Student: A glutamate sits among the largely nonpolar helical residues of this site on hemoglobin, our target. What does a nanobody need in order to bind there?

The target sequence is: MTIQEINIVKRTWKLLRDVDPQLLGDVFYRRLFLTYPSVRPMFREPMTTQYHKFVDMLSLIVSRIDRPEEVMSEIAQLAQRHERYGVKPEHYPVVGETLLWTLEQGLGNQWNNDVKQAWEACYQTLVQAMLEKA

The starting nanobody is: EVQLLESGGGEVQPGGSLRLSCAASGFIIGLSRMSWYRQAPGKQREWVSVINLWGNTEYAESVKGRFTISRDNAKNTLYLQMSSLRAEDTAVYYCAKTQLLFSGKYVEYWGQGTLVTVKP

Here is the predicted structure of the unmutated complex.
């Protein structure tokens, strides 16, 4: 992940958080369950709790992505939850596709190839960390 | 722009030590899977060592116990401490940014290389 990509992710995430952060979680989970209904049983908590956790986790990762020591403890907790829920490596592409789709909807005309590539790199960094935690 | 610049190569006697450095720019080394490779004359480039995002390390069997990979996140620099050097360690050593994808592992960026020569 390049420094330019980090800056793009931080800037565009701030735009989404300033509009309506709770809507982003709702749109993400509705798209995920519509497109990939087989993952629904892995989410055991009430949906309003899931929206808050999704938004808060993204905010923590994005705010810390340039500080490896600070972000890696948050990623470790995420990886442990995914292991407990039975999340497998093949689920990460599905989540990534849904995340990128959600960001595109929220950013509208601010979405372009540079923004897409930056968020792909961010998600790949997260996935690489989670895959190697085991 | 991503750059990887190795230094610290040179000539050494058998049993000697060298420390290689790789200065990285354009990305954050502490959020990257970083590797060392080497290429002896007339041979294919071979993997030597890796450090992952968690700081976990692995080594090729031929260097285990003699080489230590490390990084300094504040300096954005990767290191390879080489000890008990042997003639067969003579090679050009390359710093690499590697990636673990769902389809496997691959090298994303290569450094220019630094020559290590262990005299007979």
């Amino acid at each position: 992940m390049t420094i330019q990509e980090i800056n793009i992710v931080k800037r565009t995430w701030k735009l989404l958080r300033d509009v309506d952060p709770q809507l982003l979680g709702d749109v993400f989970y509705r798209r995920l369950f519509l497109t990939y209904p087989s993952v629904r049983p892995m989410f055991r908590e009430p949906m309003t709790t899931q929206y808050h956790k999704f938004v808060d986790m993204l905010s923590l990762i994005v705010s810390r992505i340039d500080r490896p020591e600070e972000v890696m403890s948050e990623i470790a907790q995420l990886a442990q939850r995914h292991e407990r829920y039975g999340v497998k490596p093949e689920h990460y592409p599905v989540v990534g596709e849904t995340l990128l789709w959600t960001l595109e909807q929220g950013l509208g005309n601010q979405w372009n190839n540079d923004v897409k590539q930056a968020w792909e790199a961010c998600y790949q960094t997260l996935v690489q960390a989670m895959l190697e935690k085991a | 722009e991503v750059q990887l610049l190795e230094s610290g190569g040179g000539e050494v006697q058998p049993g000697g030590s060298l420390r290689l450095s790789c200065a990285a720019s354009g990305f954050i080394i502490g959020l990257s899977r970083m590797s060392w490779y080497r290429q002896a004359p007339g041979k294919q480039r071979e993997w030597v060592s890796v450090i992952n995002l968690w700081g976990n390390t692995e080594y090729a069997e031929s260097v285990k116990g003699r080489f230590t990979i490390s990084r300094d996140n504040a300096k954005n620099t990767l290191y390879l401490q080489m000890s008990s050097l042997r003639a067969e360690d003579t090679a050009v050593y390359y710093c690499a940014k590697t990636q673990l994808l769902f389809s496997g592992k691959y090298v994303e960026y290569w450094g220019q290389g630094t020559l290590v020569t262990v005299k007979p």

Tutor: Structures and outcomes here are all computed rather than measured, with each substitution judged from a modelled interface. Numbering runs sequentially along each chain, not by an antibody scheme, and your glutamate is the target's Glu132.

Student: The binder's Arg33, in CDR1, forms a salt bridge with it. What does R33W do?

Tutor: It is predicted to impair binding severely. No reliable binding pose emerges, plausibly because tryptophan adds bulk and cannot pair with the negative charge.

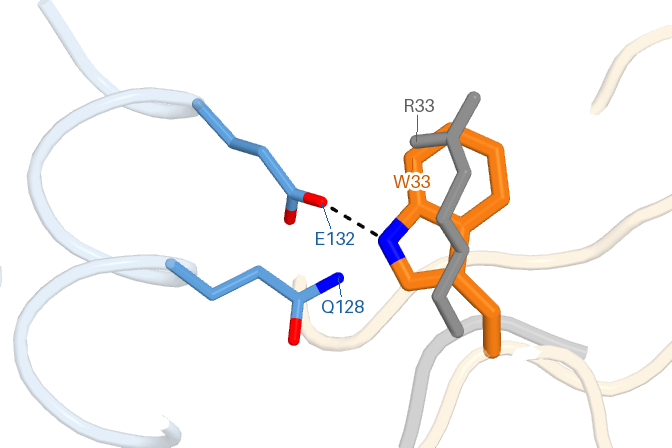
R33W is shown by target Gln128 and Glu132, with the old side chain gray, the new one orange and target residues blue. In every panel, a dashed line is a polar contact in that particular model; the text follows the consensus of the predictions, so the two can differ.

Student: Binder Gly30 only grazes target Pro68. What about G30V?

Tutor: That mutant is predicted to bind far worse, and its placement is uncertain. The loop may need glycine's small size or backbone freedom.

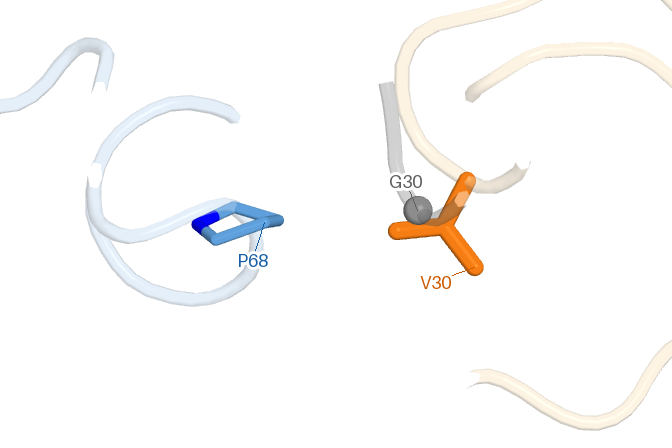
G30V is shown beside target Pro68.

Student: In CDR2, Trp54 lies against target Met72, Ile75, Ala76, Ala129, Glu132 and Lys133, and hydrogen-bonds to the Ala129 backbone. And W54Q?

Tutor: Predicted binding is about unchanged. Glutamine keeps that hydrogen bond and the Glu132 contact. Binder Leu53 gains a backbone hydrogen bond to Glu132, while binder Leu100 loses touch with it. Polar bonding may offset the lost packing.

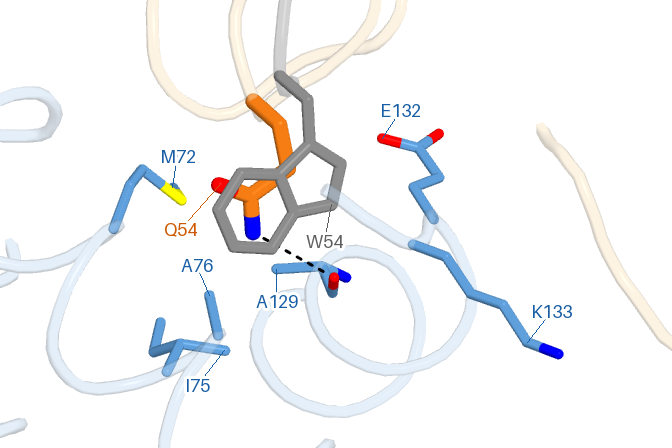
W54Q is shown with target Met72, Ile75, Ala76, Ala129, Glu132 and Lys133.

Student: Binder Asn52 also rests against Glu132. How does N52F fare?

Tutor: It is predicted to bind about as well as the incumbent, still the starting design. Phenylalanine keeps the contact, and binder Leu53 adds packing and a backbone hydrogen bond to Glu132. The amide seems dispensable.

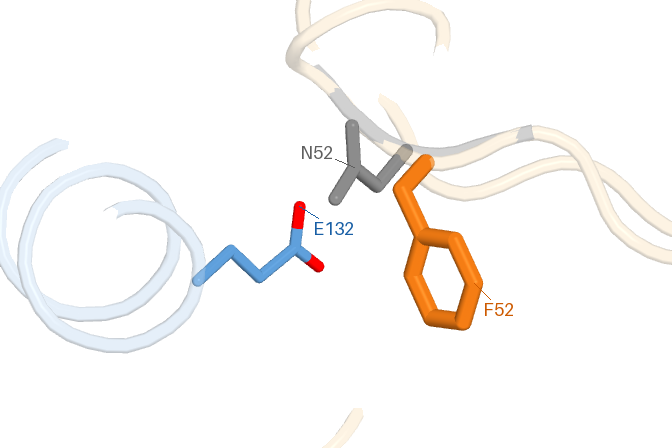
N52F is shown beside target Glu132.

Student: What of N56S, where the binder has no lasting contact with the target?

Tutor: Predicted binding stays level. Serine makes no steady contact either, which probably explains it, although binder Leu31 picks up target Met72.

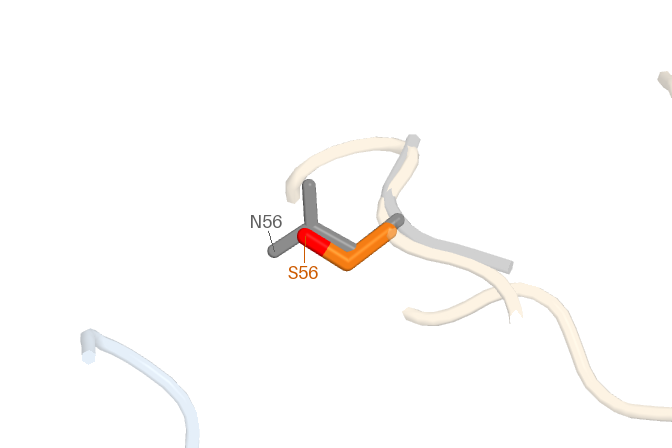
N56S is shown with no target residue close enough to draw.

Student: Back at binder Trp54, with its broad contact including Ala129 and Glu132, what does W54E do?

Tutor: It is predicted to impair binding greatly, leaving no dependable pose. Since the similarly sized glutamine is tolerated, the likely cause is a negative charge beside the target's Glu132.

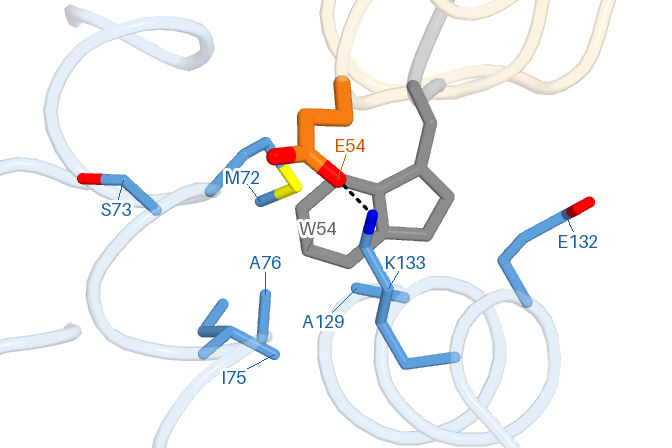
W54E is shown amid target residues including Met72, Ala129, Glu132 and Lys133.

Student: Binder Ser32 has no consistent partner on the target. What happens with S32I?

Tutor: The mutant is predicted to bind worse, with an unsettled pose. The contacts don't explain this, though a branched side chain might distort CDR1.

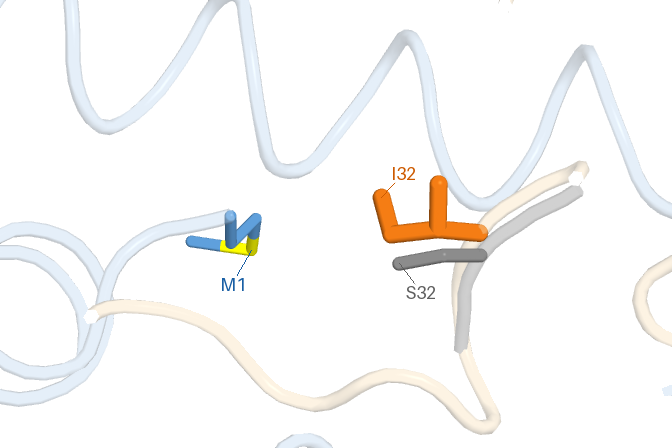
S32I is shown near target Met1.

Student: Binder Leu31 nestles against target Ile65 and Pro68. How about L31N?

Tutor: It is predicted to bind much worse, and no convincing complex forms. A polar amide is probably a poor match for this nonpolar patch.

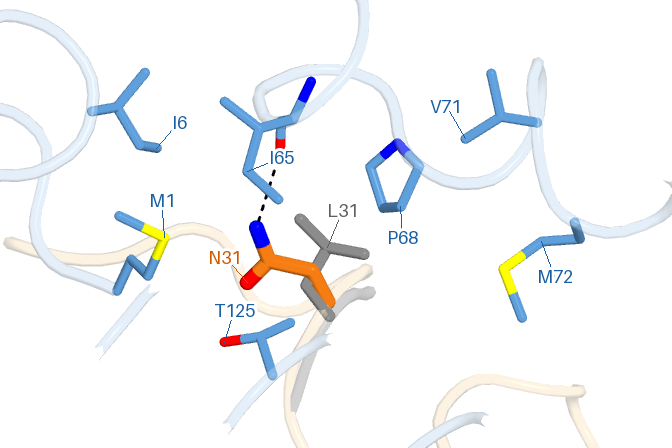
L31N is shown with target residues including Ile65, Pro68 and Met72.

Student: And L31F, against the same Ile65 and Pro68?

Tutor: That is predicted to impair binding too, though less sharply. Its pose is also doubtful, suggesting that the patch needs leucine's shape as well as its hydrophobicity.

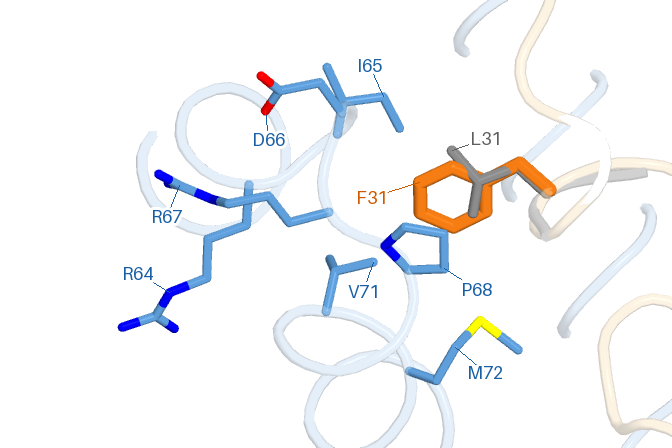
L31F is shown with target residues including Ile65, Pro68 and Val71.

Student: What if binder Arg33, the salt-bridge partner of Glu132, takes the substitution R33Q?

Tutor: The mutant is predicted to bind far worse and cannot be placed reliably. With both an aromatic and a neutral polar replacement faring badly, the positive charge is probably what matters.

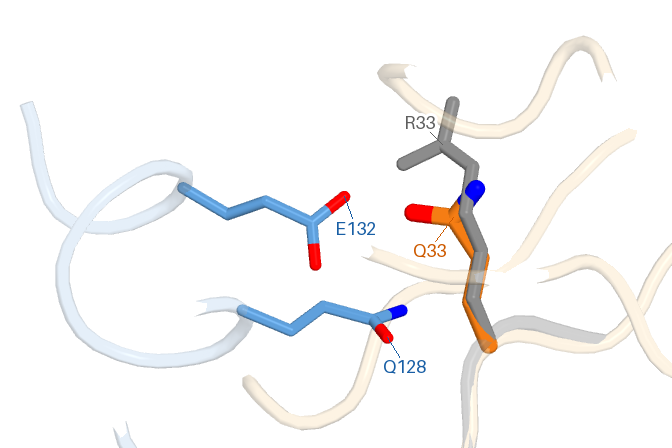
R33Q is laid onto the earlier design's pose, beside target Gln128 and Glu132.

Student: Binder Phe27 just brushes target Met1, Thr2 and Ile3. What does F27N do?

Tutor: It is predicted to impair binding heavily, with no trustworthy pose. Such light contacts hardly account for that, so the ring may instead support the fold of CDR1.

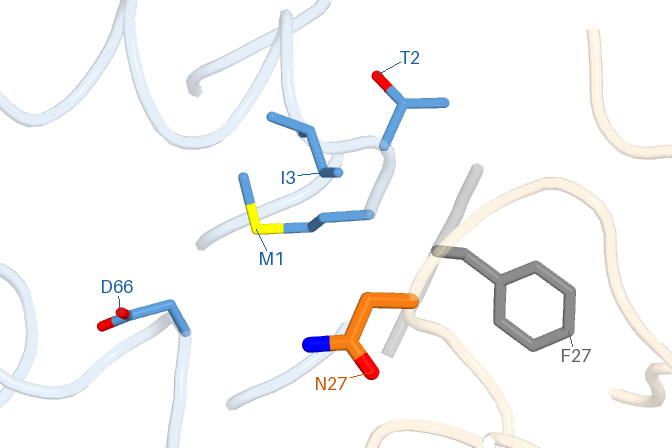
F27N is shown with target Met1, Thr2, Ile3 and Asp66.

Student: Binder Leu53 sits against target Met72, Gln128 and Ala129. What about L53H?

Tutor: It is predicted to bind worse, and the docking becomes uncertain. A rigid, polar ring may fit poorly against methionine and alanine.

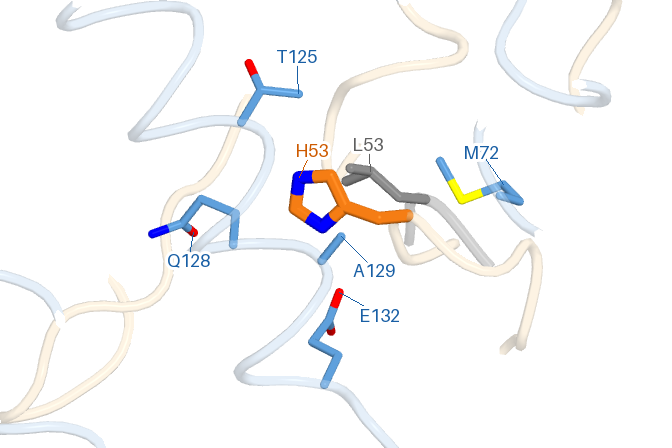
L53H is shown with target Met72, Thr125, Gln128, Ala129 and Glu132.

Student: And L53M, facing the same Met72, Gln128 and Ala129?

Tutor: It is predicted to improve binding greatly, and this mutant becomes the incumbent. Met53 keeps those contacts and adds a backbone hydrogen bond to target Glu132, which binder Leu100 stops touching. That bond also appears with W54Q and N52F without benefit, so a better fit by the flexible, nonpolar side chain is the likelier reason.

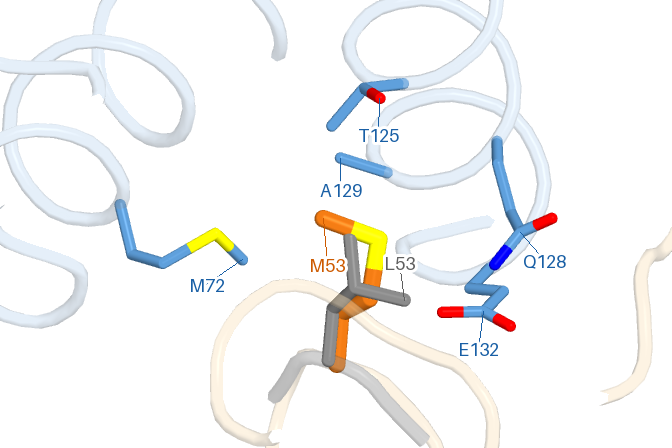
L53M is shown with target Met72, Thr125, Gln128, Ala129 and Glu132.

Student: With Met53 carried forward, what does W54Y do where tryptophan spans the target helices bearing Met72 and Ala129?

Tutor: It is predicted to impair binding. Tyrosine keeps the Ala129 hydrogen bond and most packing, trading target Ile75 for Ala134. Binder Asn52 gains a hydrogen bond to Glu132, and binder Leu31 reaches target Thr125. Binder Gly26 loses its backbone bond to target Ile3, while binder Ile28 leaves target Asp66 and Pro68 and bonds to the Met1 backbone. Since glutamine is tolerated in the starting design, this CDR1 shift may matter more than ring size.

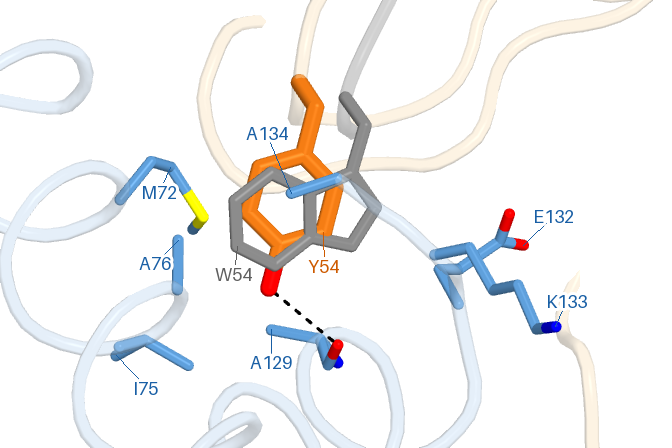
W54Y is shown with target residues including Met72, Ile75, Ala129 and Ala134.

Student: The incumbent's Ile28 touches target Ile3, Ile6, Asp66 and Pro68. How does I28M fare?

Tutor: Predicted binding is much the same, so the incumbent stays. Methionine retains only Asp66 and Pro68, suggesting that not all of isoleucine's contacts are needed.

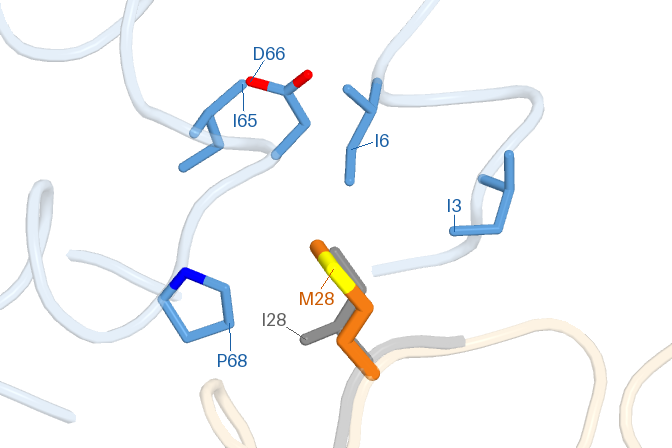
I28M is shown with target Ile3, Ile6, Ile65, Asp66 and Pro68.

Student: And I28L, replacing the same isoleucine amid those same neighbours?

Tutor: This mutant is predicted to bind better and becomes the incumbent. Leucine touches just Ile6 and Asp66 of the target, so the contacts don't explain the gain. Its shape may suit the loop better.

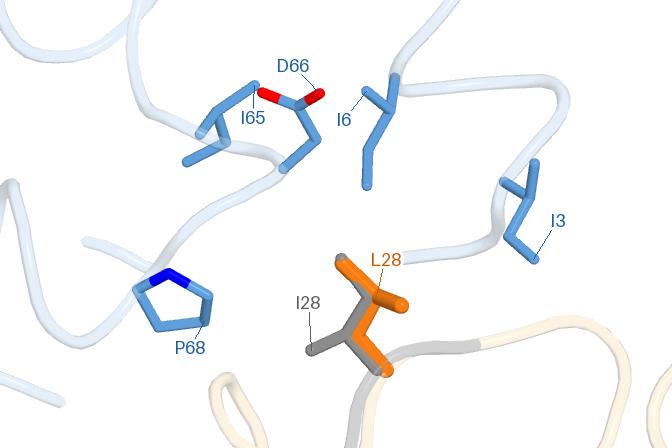
I28L is shown with target Ile3, Ile6, Ile65, Asp66 and Pro68.

Student: Which design comes out best overall?

Tutor: I28L+L53M, which has a confidently modelled interface and is predicted to bind far better than the start.

Its sequence is: EVQLLESGGGEVQPGGSLRLSCAASGFLIGLSRMSWYRQAPGKQREWVSVINMWGNTEYAESVKGRFTISRDNAKNTLYLQMSSLRAEDTAVYYCAKTQLLFSGKYVEYWGQGTLVTVKP

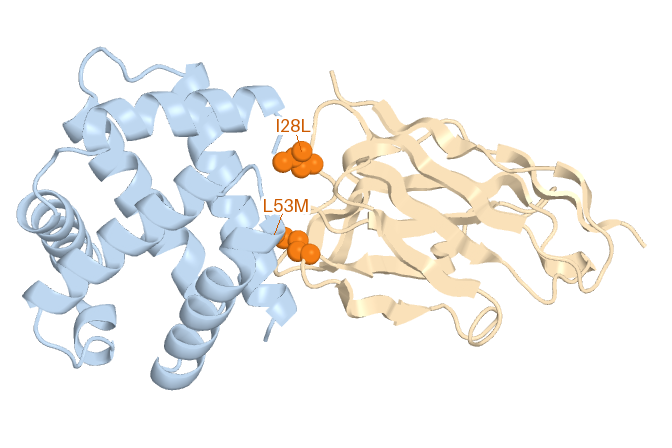
The final complex is shown with the target pale blue, the binder pale orange and the I28L+L53M side chains as orange spheres.

Student: So what does this target want from a binder?

Tutor: The predictions favor a positive partner for target Glu132, supplied by binder Arg33, along with well-fitted nonpolar side chains. The binder's Met53 meets target Met72, Gln128 and Ala129, its Leu31 meets Ile65 and Pro68, and its Leu28 meets Ile6 and Asp66. Its Trp54 packs broadly and bonds to the Ala129 backbone, though glutamine can stand in within the starting design. In CDR3, Phe102 covers target Pro89, Tyr92, Pro93 and Leu131, but no mutant tests its importance.

They disfavor losing the charge at binder position 33, glutamate or tyrosine at 54, histidine at 53, and asparagine or phenylalanine at 31. They also favor keeping the binder's Phe27, Gly30 and Ser32, however little these touch the target.